A binder for this site on 3-deoxy-manno-octulosonate cytidylyltransferase from Gammaproteobacteria faces a mixed surface: it must cover aliphatic and aromatic side chains while accommodating the charged and polar groups among them. The binder here is an antibody Fv. All structures and outcomes are computational predictions, untested by experiment.

Target sequence: MATLAVKIHEAKELFNPNVVKVLTDKDGYVLYFSRSVIPYDRDQFMGLKDMAKATLAEVYLRHVGIYAYRAGFIKKYVQWAPTQLENLEKLEQLRVLWNGERIHVELAKEVPAVGVDTVEDLEKCGRF

Starting Fv: VH: EVTLKESGPALVKPTQTLTLTCTFSGFSKSISSLLGGWIRQPPGKALEWLANIKVFDVKYYNPSLKNRLTISKDTSKNQVVLTMTNMDPVDTATYYCARGIDDILQVWGQGTMVTVSS VL: DIQMTQSPSSLSASVGDRVTITCLASEDIDDFLAWYQQKPGKAPKLLIYAADKLQSGVPSRFSGSGSGTDYTLTISSLQPEDFATYYCQQYYKTPWTFGGGTKVEIK

In silico complex, binder last:
Amino acid sequence: MATLAVKIHEAKELFNPNVVKVLTDKDGYVLYFSRSVIPYDRDQFMGLKDMAKATLAEVYLRHVGIYAYRAGFIKKYVQWAPTQLENLEKLEQLRVLWNGERIHVELAKEVPAVGVDTVEDLEKCGRF
Amino acid sequence: EVTLKESGPALVKPTQTLTLTCTFSGFSKSISSLLGGWIRQPPGKALEWLANIKVFDVKYYNPSLKNRLTISKDTSKNQVVLTMTNMDPVDTATYYCARGIDDILQVWGQGTMVTVSS
Amino acid sequence: DIQMTQSPSSLSASVGDRVTITCLASEDIDDFLAWYQQKPGKAPKLLIYAADKLQSGVPSRFSGSGSGTDYTLTISSLQPEDFATYYCQQYYKTPWTFGGGTKVEIK
Repeated sequence: MATLAVKIHEAKELFNPNVVKVLTDKDGYVLYFSRSVIPYDRDQFMGLKDMAKATLAEVYLRHVGIYAYRAGFIKKYVQWAPTQLENLEKLEQLRVLWNGERIHVELAKEVPAVGVDTVEDLEKCGRF
Repeated sequence: EVTLKESGPALVKPTQTLTLTCTFSGFSKSISSLLGGWIRQPPGKALEWLANIKVFDVKYYNPSLKNRLTISKDTSKNQVVLTMTNMDPVDTATYYCARGIDDILQVWGQGTMVTVSS
Repeated sequence: DIQMTQSPSSLSASVGDRVTITCLASEDIDDFLAWYQQKPGKAPKLLIYAADKLQSGVPSRFSGSGSGTDYTLTISSLQPEDFATYYCQQYYKTPWTFGGGTKVEIK
């Protein structure tokens, strides 16, 4: 299963709870999704009076809610009960992580339009 | 190119059930489960959102029409289907399907005009 | 439900004019706002999402601004192909709602 992310370049976007942040491991697999800022830049953010002046490290990713998965996956997903994490965050993809399934993140330059190239690129990278 | 096309009857009698199909092309079947949405526009009037089906089959309905609407998808046919029960002349409108990423309606079908009359 | 109020409902303008359309949300929608263009007999076309992000393939004369409850679509120099009806839409929470539209007509 695969999804998409773009780099966050604006502090306004990073601190917006309606923008979903995603963390990955070294191989591009999701560690967590959250509406909170992840990772927390402890030394910079604790002292910051104006969030608009934040200097963003290269690690911040915005999740783009497009997925590639095999047709049978949805049959598994609908068998899983809703979880506390998914209900608190209002992020239905957290049920996937809760049940031990892995999601790979592909990086894009910008939030894409829905197009053939975007879909095909995600499928090629999505471990099918 | 990603394209969307609505299909269904142009004329429906009052009380009948309307079934509209949105067919996607330019996708692999494995990714065809992107957000699917339905919007209508009565002649000369504003757009009205009807329903969404999200990637993981989570469904949202306009509360004013919830008891009349059913949305589903068929990934094997690259289709999203809307069913609307108990049609009335006030439901006469152009019906659009649309889809996109992160709840943004990026691509729209051309629309299909549905007239409800006896 | 979040009510979206557009103004004006119609306007007349000439090619080259700067046109401004306003959209007011009944509550804070945190930049979850889209703008659409619709020509007669055609489907709506997305222009702006996230209040100020230009959709791919849309001319740069279109811009969005605003925050909270107050949002604006601006056409910096009106072109002949821009005579259409424009809609705002919030996608902050369901039901998703549209403004009543603004018809831009040739003077």

Numbering is sequential along each chain. Binder residues carry the prefix VH or VL, and unprefixed residues belong to the target. Each variant is built on and compared with the working design, the best so far, which is initially the starting Fv.

VH p.Ser28Lys replaces a CDR-H1 serine that hydrogen-bonds to Glu123. The mutation is expected to reduce affinity. No reliable pose emerges, so it is unclear why lysine fails to profit from the nearby acid; it may be too long for the space.

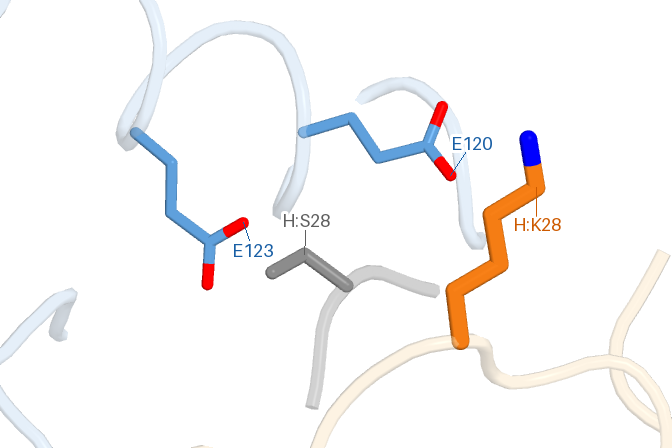
VH p.Ser28Lys is shown with the old side chain in gray, the new one in orange, and the target's Glu120 and Glu123 in blue. Throughout, dashed lines are the polar contacts of just the one model drawn; a bond that most other predictions lack is treated as absent in the text.

In CDR-H3, VH p.Ile101Thr alters a residue lying against Val64, Gly65, Ile66 and Val114. The result is a large predicted loss. The complex cannot be modelled with confidence, but the smaller, more polar threonine probably covers this nonpolar patch poorly.

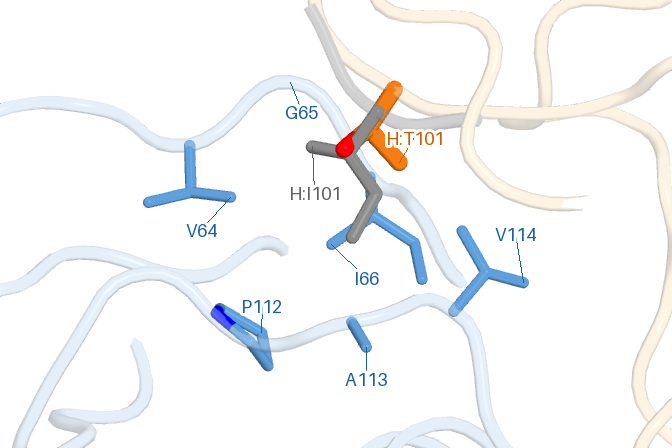
VH p.Ile101Thr is superimposed on the earlier pose, beside Val64, Gly65, Ile66 and Val114.

VH p.Phe56Ile removes a CDR-H2 ring surrounded by Met1, Tyr67, Phe73, Tyr77, Glu92, Gln93 and Val96. It is predicted to diminish binding sharply. The new pose is uncertain, though the outcome suggests that this aromatic pocket needs a ring's size and shape as well as hydrophobicity.

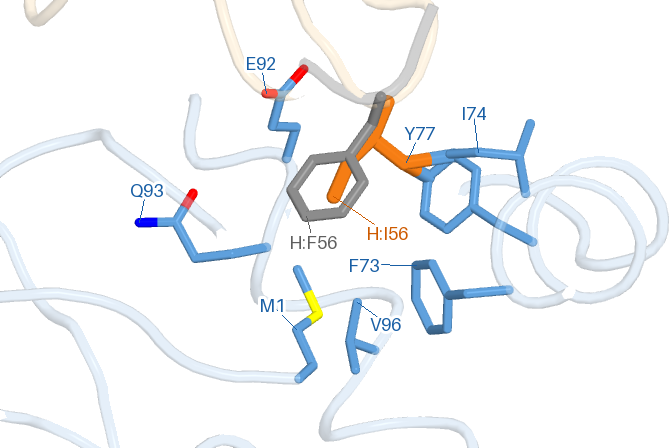
VH p.Phe56Ile appears among Met1, Phe73, Tyr77 and Glu92.

VH p.Ile31Asn puts an amide where a CDR-H1 isoleucine meets Ala68, Val119 and Glu123. The change is predicted to be neutral and is not kept. The asparagine only grazes Val119, while VH Phe27 leaves Val119 and VH Val55 leaves Tyr69, so these contacts appear dispensable.

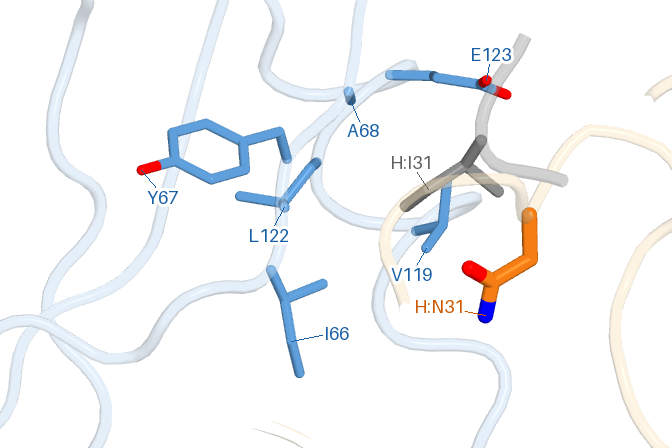
VH p.Ile31Asn is drawn with Ala68, Val119 and Glu123.

VH p.Phe56Thr exchanges the ring in the pocket of Tyr67, Phe73 and Tyr77 for a small polar side chain. This is expected to hurt greatly. No dependable structure results, but threonine, like isoleucine, presumably leaves the pocket underfilled.

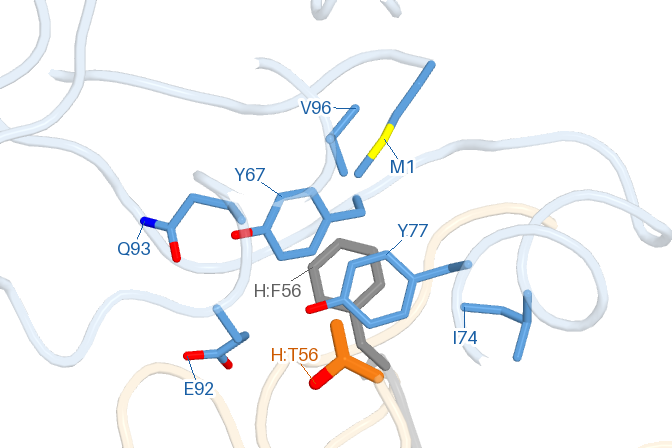
Met1, Tyr67, Tyr77 and Glu92 are shown around VH p.Phe56Thr.

VH p.Ser33Val changes a CDR-H1 residue in only marginal contact with Tyr69. It is predicted to be strongly deleterious. That faint contact does not explain the effect, and the variant's pose is unresolved; a branched side chain without a hydroxyl might disturb the loop.

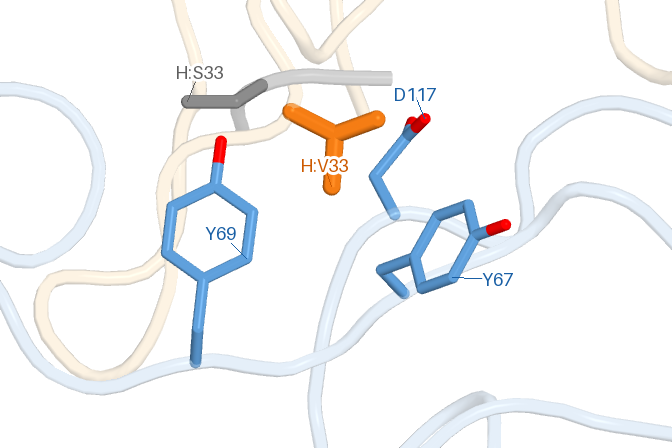
VH p.Ser33Val is shown near Tyr67, Tyr69 and Asp117.

Also in CDR-H1, VH p.Ser30Leu replaces a serine hydrogen-bonded to Glu123. The mutation is expected to enhance affinity, and this variant becomes the working design. Leucine rests against Ile66, Leu122 and Phe128, while nearby VH Phe27 and VH Leu34 lose their contacts with Val119 and Ile66. The newly buried nonpolar surface probably outweighs the hydrogen bond.

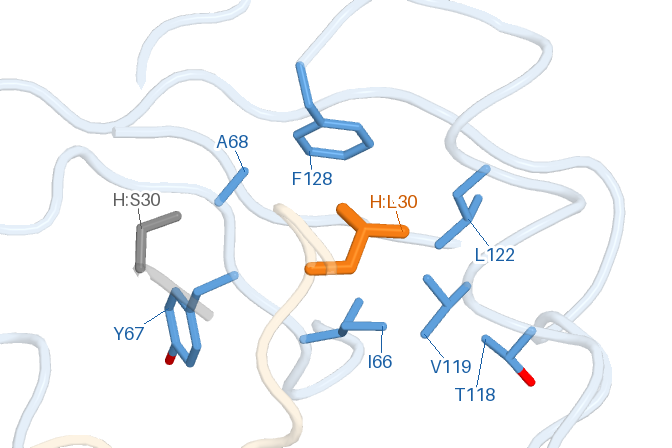
VH p.Ser30Leu is shown with Ile66, Leu122 and Phe128, the earlier binder superimposed on the new pose.

VH p.Val58Thr/VL p.Tyr92Asp changes a CDR-H2 valine touching the target's Glu92 and a CDR-L3 tyrosine that now has no consistent partner. The pair gives a predicted gain, and both mutations are kept. VH Thr58 hydrogen-bonds to Glu92 through side chain and backbone, and VL Asp92 bonds to Asn18. The backbones of VH Val55 and VH Phe56 also bond to Glu92 and Arg95, respectively. Better polar pairing is the likely cause, although the two contributions cannot be separated.

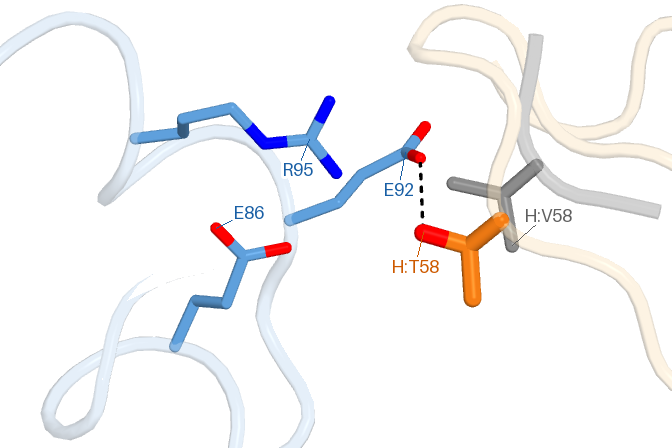
VH p.Val58Thr appears beside Glu86, Glu92 and Arg95.

VH p.Leu30Ser restores serine where leucine now contacts Ile66, Val119 and Leu122. The reversal is predicted to diminish binding, so leucine stays. Serine finds no lasting partner and the pose shifts, supporting the idea that nonpolar packing here helps seat CDR-H1.

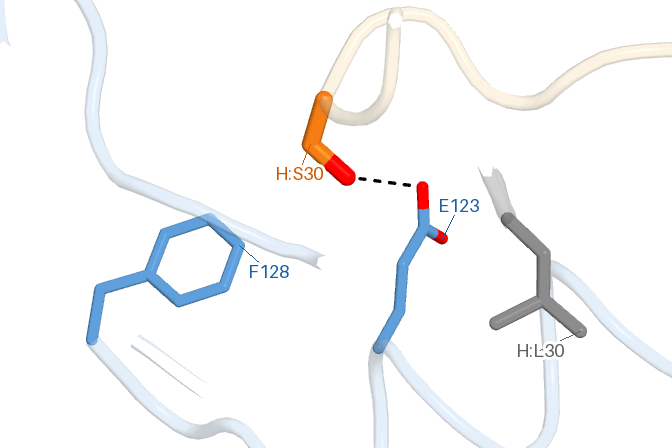
VH p.Leu30Ser is shown with Glu123 and Phe128, the earlier binder superimposed on the new pose.

VH p.Ile31Val/p.Phe56Tyr alters the pocket phenylalanine together with an isoleucine that now touches Tyr69 and shares a backbone hydrogen bond with Tyr67. A large predicted loss follows. VH Val31 preserves both contacts, whereas VH Tyr56 loses Met1 and Phe73 and adds a backbone bond to Tyr77. The hydroxyl may fit the pocket badly, but its effect is not isolated.

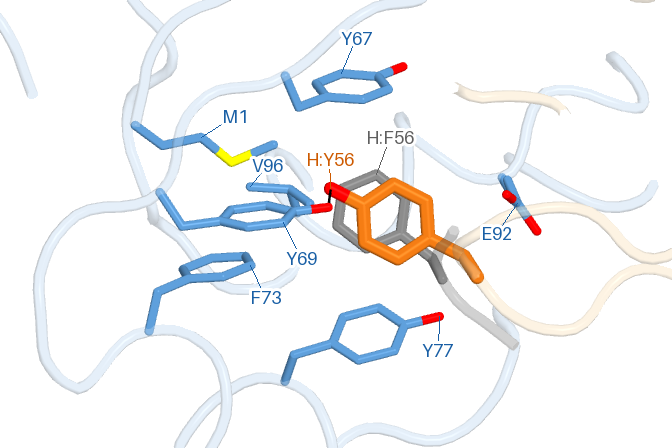
VH p.Phe56Tyr is drawn among Met1, Tyr67, Phe73, Tyr77 and Val96.

VH p.Leu30Phe/p.Phe56Tyr combines the same pocket mutation with a ring in place of the leucine on Ile66, Val119 and Leu122. This is expected to reduce affinity markedly. VH Phe30 additionally reaches Ala68 and Thr118, while VH Tyr56 hydrogen-bonds to Tyr69 but leaves Met1, Phe73, Gln93 and Val96. Tyrosine is the common suspect in these two variants, though it is never tested alone.

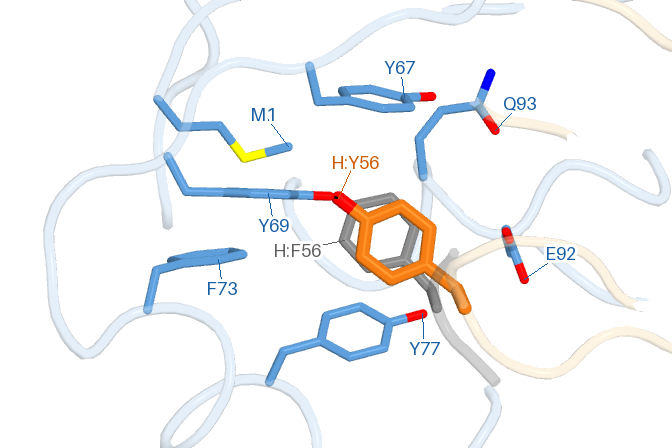
VH p.Phe56Tyr is shown with Met1, Tyr69, Phe73 and Gln93.

In CDR-L1, VL p.Phe32Ala removes a ring that rests on Asn18. The mutation is predicted to boost binding and joins the working design. Alanine hardly reaches Asn18, but the VL Ile29 backbone now hydrogen-bonds to that residue, VL Asp30 meets Pro17, and VL Asp52 regains the salt bridge to Lys12 seen in the starting Fv. Less bulk probably lets the light chain settle closer.

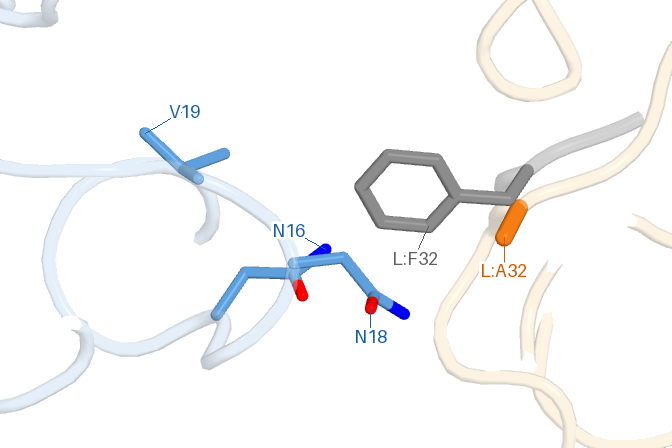
VL p.Phe32Ala appears alongside Asn16, Asn18 and Val19.

VH p.Lys54Arg swaps one positive side chain for another at a CDR-H2 position that only brushes Glu92. Predicted binding is essentially unchanged, and lysine is retained. Arginine is just as peripheral, which probably explains the indifference, and a new contact between VH Lys29 and Val119 brings no evident benefit.

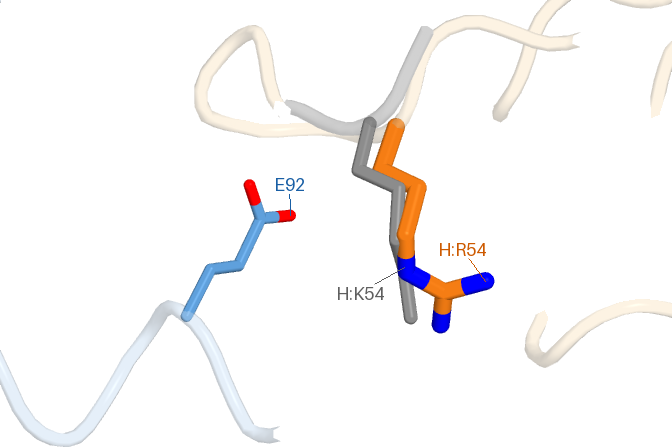
VH p.Lys54Arg is drawn next to Glu92.

VH p.Asp102Thr/VL p.Asp31Asn neutralizes two aspartates, one in CDR-H3 hydrogen-bonded to the Gly65 backbone and one in CDR-L1 lightly touching Asn16. Together they are predicted to be strongly deleterious. VH Thr102 keeps the bond, VL Asn31 has no stable contact, and VL Asp30 loses Pro17. These modest changes do not explain so large an effect; the lost charge at either position may matter.

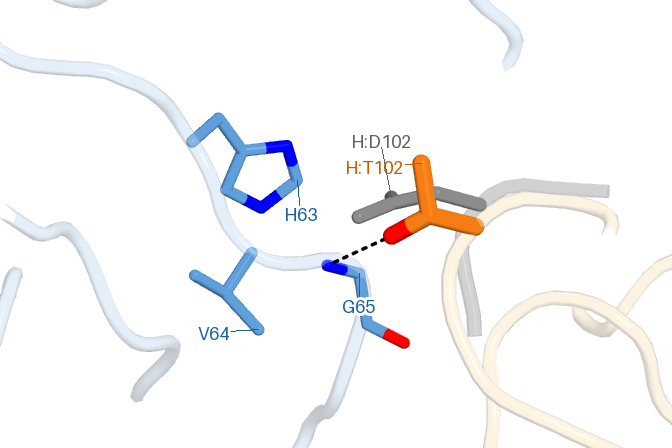
VH p.Asp102Thr is shown with His63, Val64 and Gly65.

VH p.Gln106Ile places a branched nonpolar residue where a CDR-H3 glutamine lies against Val114. It is expected to hurt. Isoleucine still touches Val114 and CDR-H1 gains contacts with Glu123 and Ile66, but VH Ile101 loses Ile66, suggesting a less favorable seating of CDR-H3.

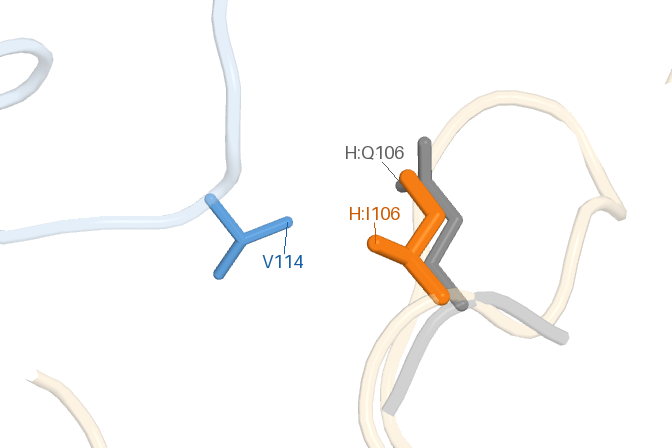
VH p.Gln106Ile appears beside Val114.

VH p.Gln106Tyr replaces the same glutamine on Val114 with an aromatic residue. The outcome is a predicted loss. The Val114 contact persists and VH Ser28 gains a hydrogen bond to Glu123, so the contacts offer no explanation. Glutamine's flexibility or its amide may suit this position better than either replacement.

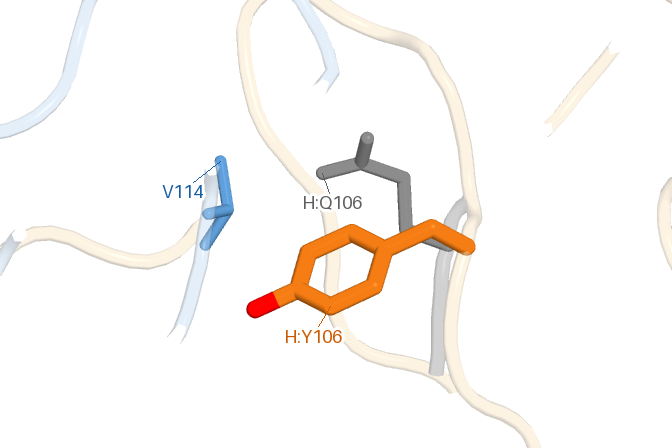
Val114 is shown with VH p.Gln106Tyr.

The best design overall carries VH p.Ser30Leu/p.Val58Thr and VL p.Phe32Ala/p.Tyr92Asp. Its interface is modelled with confidence, and it shows a large predicted gain over the starting Fv.

Final Fv: VH: EVTLKESGPALVKPTQTLTLTCTFSGFSKLISSLLGGWIRQPPGKALEWLANIKVFDTKYYNPSLKNRLTISKDTSKNQVVLTMTNMDPVDTATYYCARGIDDILQVWGQGTMVTVSS VL: DIQMTQSPSSLSASVGDRVTITCLASEDIDDALAWYQQKPGKAPKLLIYAADKLQSGVPSRFSGSGSGTDYTLTISSLQPEDFATYYCQQYDKTPWTFGGGTKVEIK

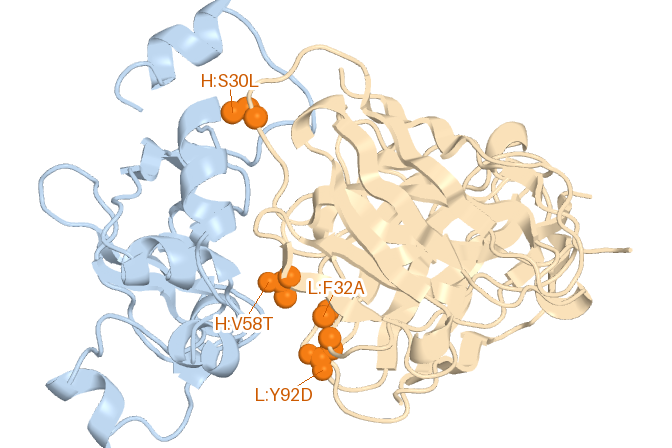
The final complex is shown with the target in pale blue, the binder in pale orange, and the side chains that differ from the start as orange spheres.

The predictions favor a binder built on nonpolar anchors: phenylalanine at VH 56 in the pocket lined by Met1, Tyr67, Phe73 and Tyr77, isoleucine at VH 101 across Gly65, Ile66 and Val114, and leucine at VH 30 against Ile66. Around these they favor short hydrogen-bonding side chains, with VH Thr58 on Glu92, VL Asp92 on Asn18 and VH Asp102 on the Gly65 backbone, although each is tested only alongside another mutation. They also prefer a small residue at VL 32, which appears to let the CDR-L1 backbone engage Asn16 and Asn18 while VL Asp52 pairs with Lys12, and glutamine at VH 106 against Val114. Asparagine at VH 31 and arginine at VH 54 are tolerated without benefit. The predictions argue against smaller or more polar anchors, probably including tyrosine at VH 56, and against lysine at VH 28, valine at VH 33, isoleucine or tyrosine at VH 106, and neutralizing VH Asp102 and VL Asp31 together.